# Mutations in a minibinder against a GntR-family regulator

The starting design was a helical minibinder of 90 residues, modelled against a GntR-family transcriptional regulator from Bacillota. All structures and binding effects are model predictions, and experiments might show something different.

Target sequence: MWLHIDPSGGPPIYIQIREQIKRAVATGLFKPGDQLPSVRDLAVQLTVNPNTVSRAYLELERDGVIKTVRGVGTFVSEKEIKIEYAERVKLVKSALGKALVEAYHLGFTEAELRELFEETLKEWEW

Starting binder: SSFAEEEFEELIRRLKNFMENGEEDLMQILFESLTAYEEAGLEEDIAEEGFERIAEAYAAYFHGGTEEEQEEAFEKLLEALEKALEKLRQ

Predicted complex (target, then binder):
């Protein structure tokens, strides 16, 4: 599914859920106003304790990423996501790191990567 | 009293008011409780209990808990907050 939980290591499960939802929203996989599963439904889907999902959702609500309307559902926030600059840098650096690993395996030099990145920026529609 | 003590005292007061007459914003109480536990420097077992009770209250009230489940979750959260405050006063 769109969510992948690693119970054997790494961060606590509620952090994994929180961060993957943030990433889905930031990358546009989830759009403002999209409905998310309830705490209970997601806990069943992931085979985790409902309190684990609940904590992740509450932290996401505190950060303004999602909003729960009691009796209606949980939705991606309509407001622009206000992620701290340091966290935005970390997210972008993580994605760039993956690209660097792949480029290394494909045999790209640093000079070639710099040129490729500049070309990519020129083609990007802001 | 310390800053953490004052935070927990205020949270307890607000949760009691919410439980009695509903005149508080429960979501705001939950946000601030979460932050208070994150910053208080409490023993791991006390902090984890707090996070669990907060998560239960959130789910019960906002994610379809029964009236009985909601009442139980609020009382357990109140107990956790009072326990945390007692530890901070030591």
């Amino acid at each position: 599914m769109w969510l992948h939980i690693d119970p054997s290591g790494g961060p606590p499960i509620y952090i994994q859920i929180r961060e993957q939802i943030k990433r889905a929203v930031a990358t546009g996989l989830f759009k403002p106003g999209d409905q998310l599963p309830s705490v209970r439904d997601l806990a069943v889907q992931l085979t985790v304790n409902p309190n684990t999902v609940s904590r992740a959702y509450l932290e996401l609500e505190r950060d303004g990423v999602i909003k729960t309307v009691r009796g209606v559902g949980t939705f991606v926030s309509e407001k622009e996501i206000k992620i701290e600059y340091a966290e935005r840098v970390k997210l972008v650096k993580s994605a760039l790191g993956k690209a660097l690993v792949e480029a290394y395996h494909l045999g790209f030099t640093e000079a070639e990567l710099r040129e490729l990145f500049e070309e990519t920026l020129k083609e990007w529609e802001w | 009293s310390s800053f953490a003590e004052e935070e927990f005292e205020e949270l307890i007061r607000r949760l009691k008011n919410f439980m009695e007459n509903g005149e508080e914003d429960l979501m705001q109480i939950l946000f601030e409780s979460l932050t208070a536990y994150e910053e208080a420097g409490l023993e791991e077992d006390i902090a984890e209990e707090g996070f669990e009770r907060i998560a239960e209250a959130y789910a019960a009230y906002f994610h379809g808990g029964t009236e009985e489940e909601q009442e139980e979750a609020f009382e357990k959260l109140l107990e956790a907050l009072e326990k945390a405050l007692e530890k901070l006063r030591q």

Binder helix 2 laid M27, L30, F31 and L34 against the target helix carrying L58, E61 and R62, while binder E38 paired with target R62. On helix 3, Y58 packed against target S54, Y57, L58 and E61 and hydrogen-bonded to target E61 and T68. Binder H63, in the following loop, reached target V39.

Each mutant was built from and compared with the reference, the best design up to that point. Mutated positions always belong to the binder.

## I to M at position 54, A to Q at 55, G to V at 64, Q to E at 70

This mutant scored far below the starting design and could not be placed reliably. Binder A55 had sat against target N51 and S54, while the other mutated residues only grazed the target. Glutamine may have crowded that spot, but its effect was not isolated.

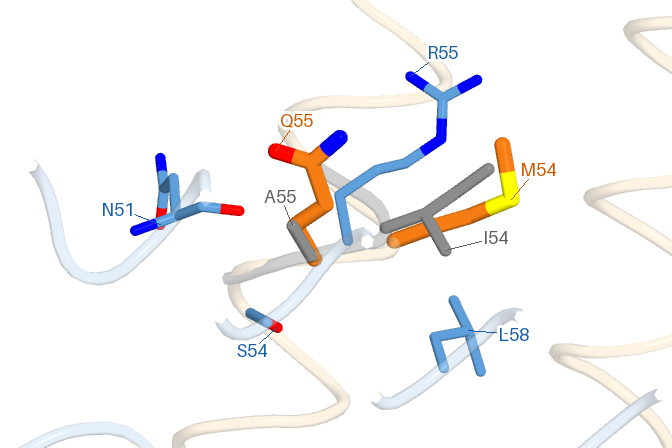
A to Q at position 55 and I to M at 54 near target N51, S54, R55 and L58, with old side chains gray, new ones orange and target residues blue. Throughout, dashed lines are the polar contacts of just the one model drawn; only those that persist from model to model count as bonds in the text.

## E to D at position 38

Computed binding fell sharply. The shorter acid on helix 2 formed a salt bridge with target R55 instead of R62, and binder A55 lost its backbone hydrogen bond to target S54. Charge alone was apparently insufficient without the reach of glutamate.

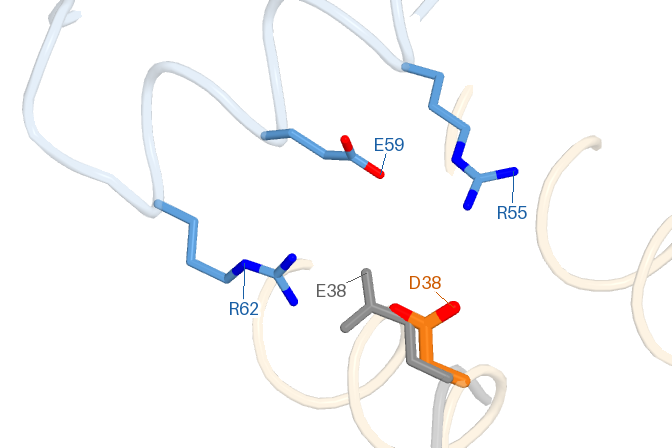
E to D at position 38, with target R55, E59 and R62.

## A to L at position 59

The mutation was predicted to be beneficial and entered the reference. Alanine on helix 3 had scarcely reached target V39 and S54, whereas leucine packed against target V39 and R40, probably filling spare space with nonpolar surface. Binder H63 switched its hydrogen bonding from target V39 to R40 and left target T68.

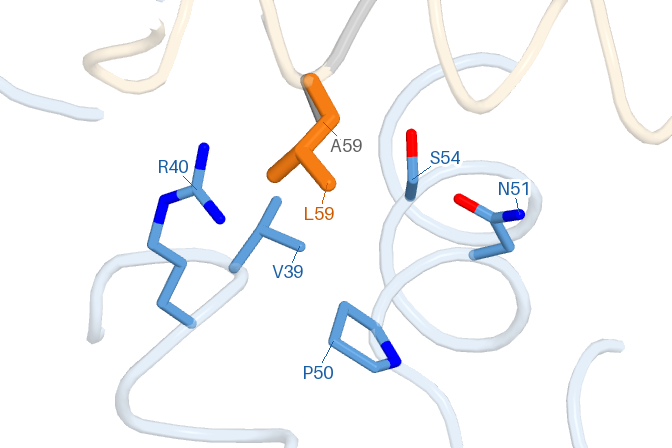
A to L at position 59, with target V39, R40, P50, N51 and S54.

## E to R at position 38, E to P at 48, Y to F at 61, Q to E at 70

Predicted affinity was lower, and the reference stood. Binder R38 paired with target E59 but placed positive charge near target R55 and R62. Binder F61 kept the contacts with target R70, which also gained a salt bridge from binder E70. Repulsion at position 38, or proline disturbing helix 3, could have outweighed the new pairs.

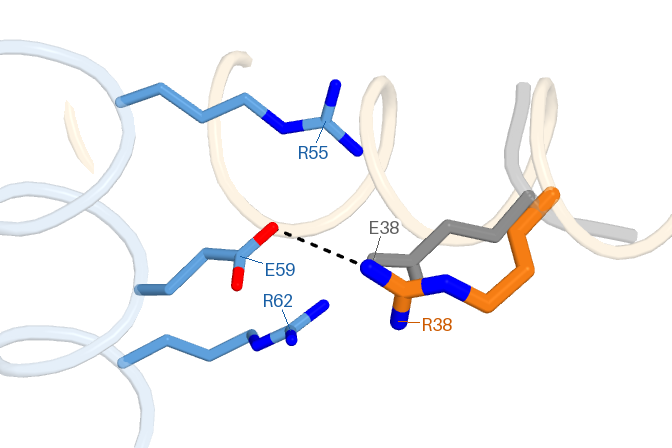
E to R at position 38, with target R55, E59 and R62.

## F to M at position 31, A to K at 55, Y to L at 58, E to R at 69

The combination was predicted to be strongly deleterious, leaving no dependable pose. It removed aromatic rings that had covered target L58 and E61, enlarged the closely packed position 55, and put positive charge near target R40. Any of these might have contributed.

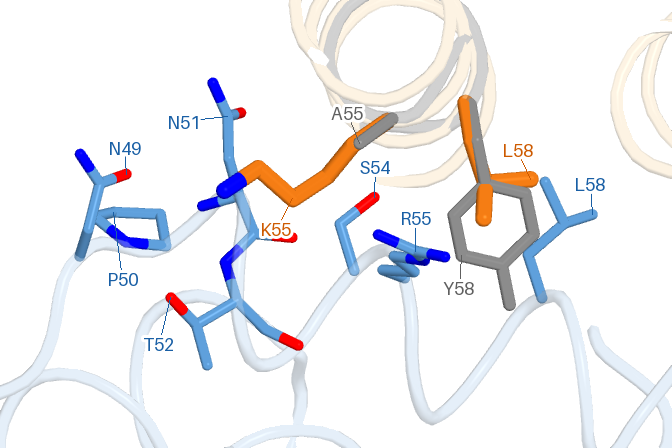
Y to L at position 58 and A to K at 55, laid onto the earlier pose near target N51, S54, R55 and L58.

## E to P at position 43

This change was predicted to be neutral and was not kept. Neither residue made lasting contact with the target, and the binder loop apparently accommodated proline.

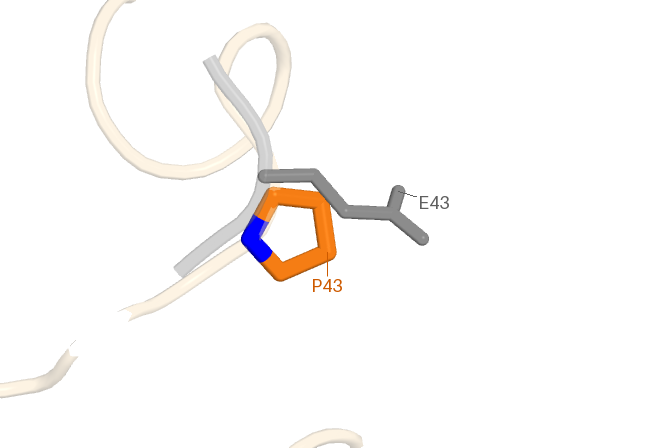
E to P at position 43, with no target residue close enough to draw.

## Y to F at position 58

Computed binding dropped steeply, and no reliable complex emerged. Phenylalanine lacks only the tyrosine hydroxyl, so the hydrogen bonds to target E61 and T68 probably anchored this ring in its partly polar site.

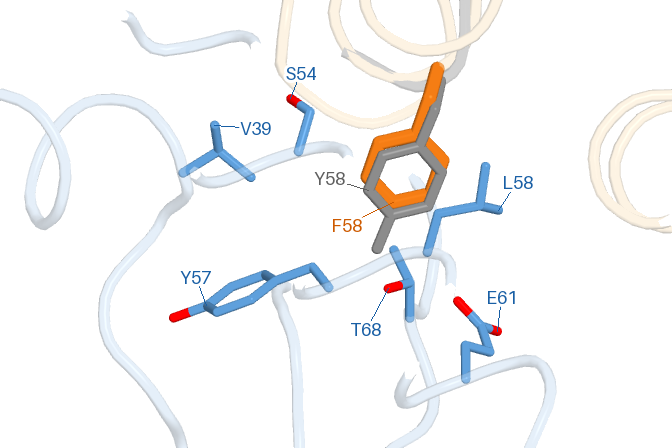
Y to F at position 58, with target V39, S54, Y57, L58, E61 and T68.

## F to I at position 31, E to D at 52, I to L at 54, H to F at 63

The mutant scored above the reference and replaced it, carrying all four mutations forward. Binder F63 packed against target S38, V39 and T68, where histidine had touched target V39 and Y57. Binder D52 gained a backbone hydrogen bond to target N51, and binder E48 a salt bridge with target R55. Binder I31 gave up contact with target L58, which binder L54 still only brushed. Better loop packing was one plausible cause, but no mutation was tested alone.

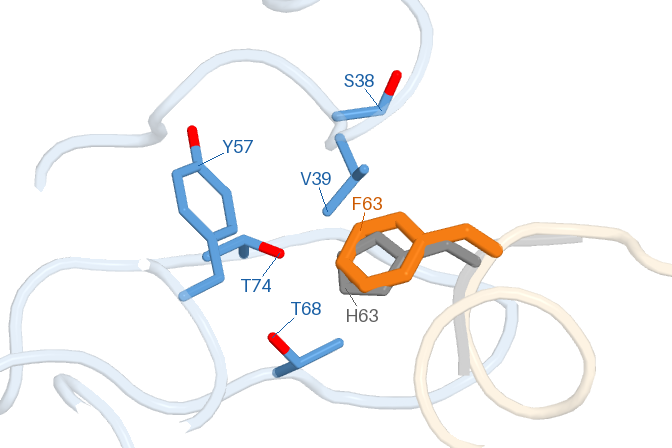
H to F at position 63, with target S38, V39, Y57, T68 and T74.

## E to G at position 48

Predicted affinity was essentially unchanged, so glutamate stayed. Glycine removed the salt bridge from helix 3 to target R55, suggesting that this pair contributed little.

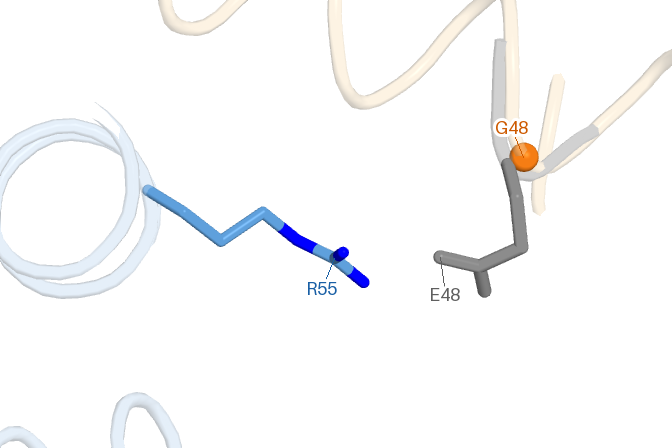
E to G at position 48, with target R55.

## E to M at position 38, L to K at 54, Y to F at 61, F to Q at 62

This mutant scored far below the reference and had no trustworthy pose. It gave up the acid paired with target R62 and the position 62 ring on target T68 and R70, and added a charge near target L58. These effects could not be separated.

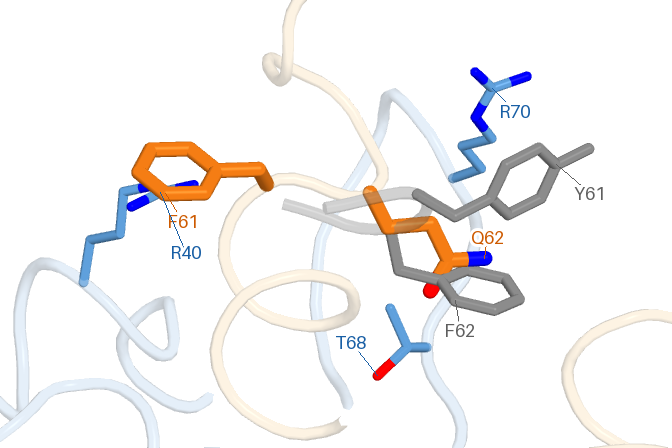
F to Q at position 62 and Y to F at 61, laid onto the earlier pose near target R40, T68 and R70.

## A to V at position 55

Valine was predicted to be deleterious and was dropped. It packed against target N51, S54 and R55, but the backbone hydrogen bond to target S54 disappeared. Binder L30 and L34 also left target L58, and binder E48 lost its salt bridge. The branched side chain probably pushed the binder out of its close fit.

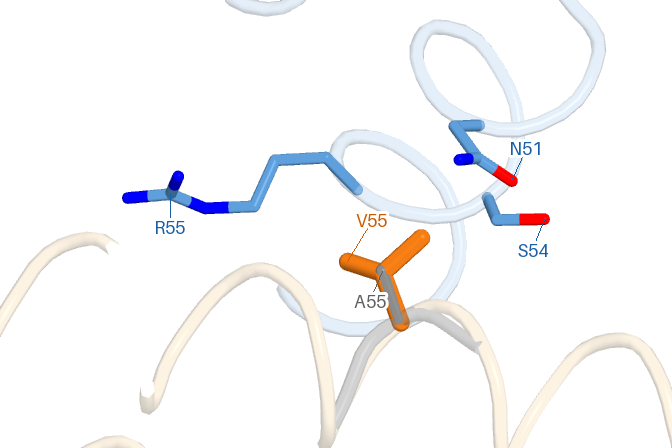
A to V at position 55, with the old binder laid onto the new pose near target N51, S54 and R55.

## M to N at position 27

Computed binding held level, and methionine was retained. Asparagine on helix 2 traded packing on target E61 for a hydrogen bond to it, apparently an even exchange.

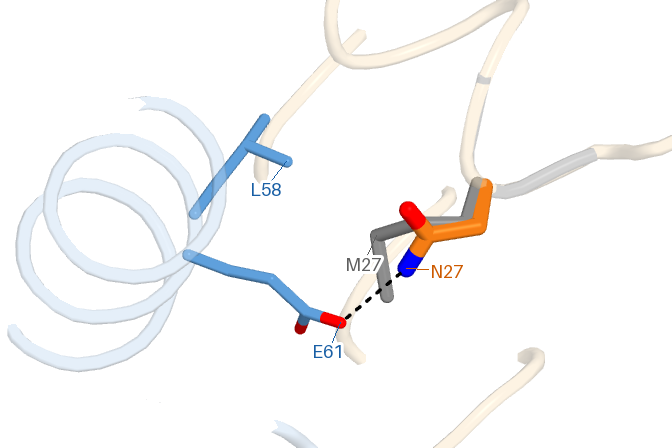
M to N at position 27, with target L58 and E61.

## L to S at position 30, E to R at 38, D to N at 52, E to D at 56

Computed binding went down, and the reference stayed. Binder S30 still touched target L58, and positions 52 and 56 still hydrogen-bonded to target N51. Binder R38, however, lay near target R18 and R62 without a salt bridge, making repulsion a likely, though unisolated, cause.

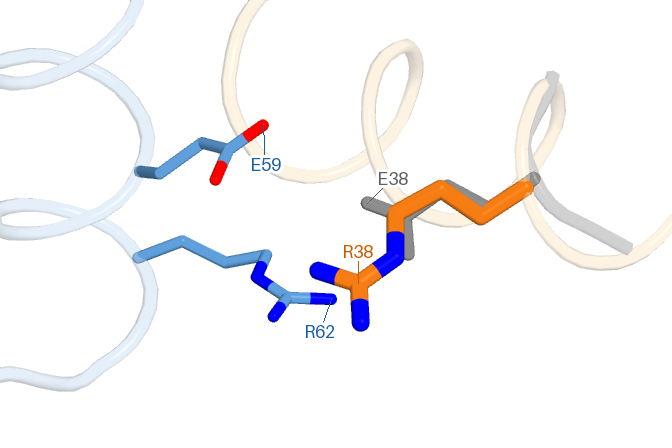
E to R at position 38, with target E59 and R62.

## L to K at position 30, D to E at 52, Y to V at 58, Y to F at 61

Predicted affinity was much lower, and the binder's placement was uncertain. Valine removed both ring and hydroxyl at position 58, which might have sufficed given the earlier phenylalanine result. Lysine also replaced a nonpolar partner of target L58.

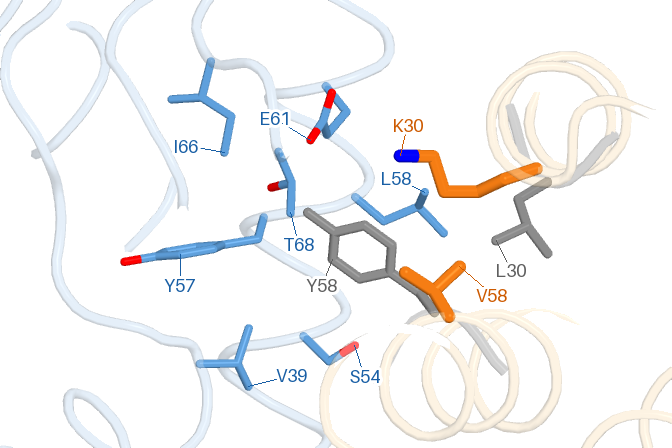
Y to V at position 58 and L to K at 30, laid onto the earlier pose near target Y57, L58, E61 and T68.

## F to L at position 63

Leucine scored below the reference and was not kept. It held target V39 but lost target S38, T68 and the backbone hydrogen bond to target R40. Binder Y58 also lost its hydrogen bond to target E61. Leucine seemingly covered less of this site and offered no polar group in return.

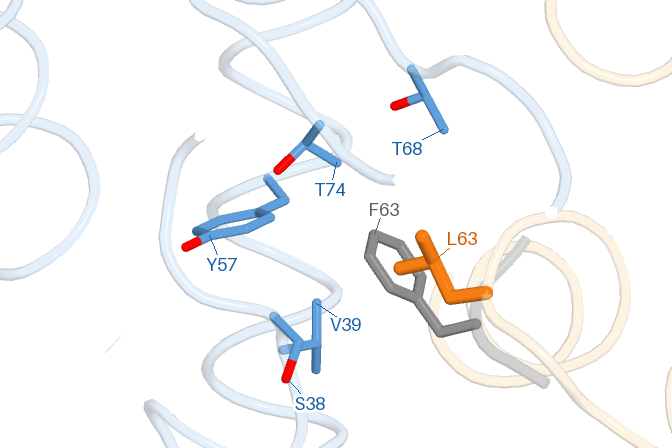
F to L at position 63, with target S38, V39, Y57, T68 and T74.

## F to Q at position 63

The mutation was predicted to be neutral, and phenylalanine remained. Glutamine packed on target V39 and hydrogen-bonded to its backbone and to target T74. These bonds may have offset the missing ring and the lost contacts between binder Y58 and target E61.

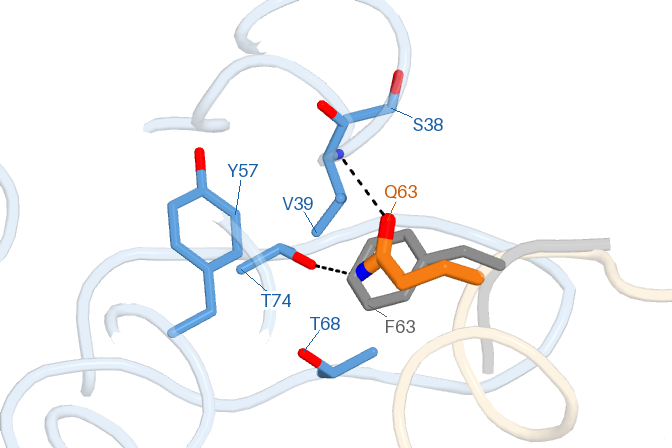
F to Q at position 63, with target S38, V39, Y57, T68 and T74.

## Q to I at position 70

This mutant scored about level with the reference, which was retained. Isoleucine on helix 4 could not hydrogen-bond to target R70 and hardly reached it, implying that the glutamine bond was dispensable.

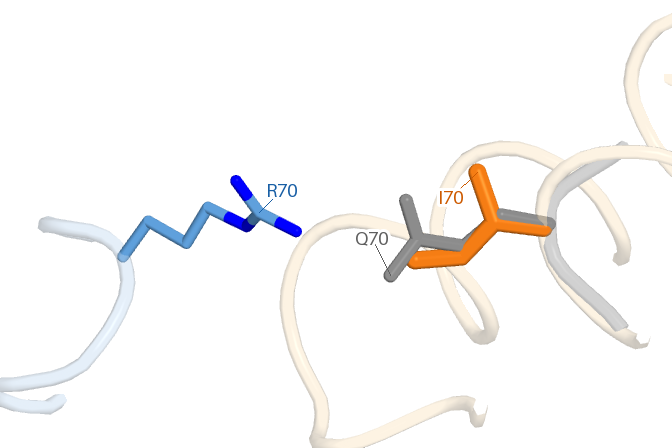
Q to I at position 70, with target R70.

## E to L at position 48, Y to L at 58, F to M at 62, F to R at 63

Computed binding went far down. Binder L58 packed only on target S54 and L58, without the tyrosine's hydrogen bonds. Binder L48 and R63 made no lasting contact, while binder M62 touched target V39 and T68. Losing the tyrosine was probably a major cost, though not separable here.

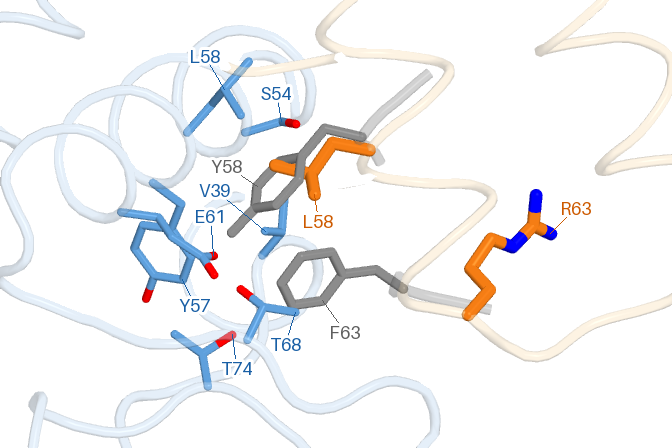
Y to L at position 58 and F to R at 63, with target residues including V39, Y57, E61 and T68.

## The final design

The best design combined A to L at position 59 with F to I at 31, E to D at 52, I to L at 54 and H to F at 63. Its predicted affinity was far higher than at the start, and its interface was modelled with confidence.

Final binder: SSFAEEEFEELIRRLKNFMENGEEDLMQILIESLTAYEEAGLEEDIAEEGFDRLAEAYLAYFFGGTEEEQEEAFEKLLEALEKALEKLRQ

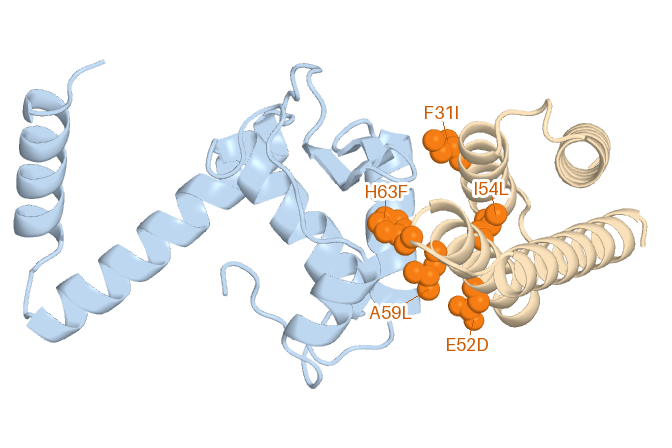
The final complex, with the target pale blue, the binder pale orange and side chains that differ from the start as orange spheres.

## What the predictions favor

The predictions favored tyrosine at binder position 58, packed on the target helix and hydrogen-bonded to target E61 and T68. Around it, they favored small alanine at position 55, leucine at 59 against target V39 and R40, and glutamate at 38 reaching target R62. Position 63 suited phenylalanine or hydrogen-bonding glutamine. Nonpolar side chains at 30, 31 and 34 and aromatic rings at 61 and 62 completed the interface, though none was tested alone. Positions 27, 43, 48 and 70 each tolerated a substitution without gain.

The changes to avoid were loss of the position 58 hydroxyl, added bulk at 55, leucine at 63 and aspartate at 38. Arginine at 38 also looked unfavorable, although it appeared only in combinations.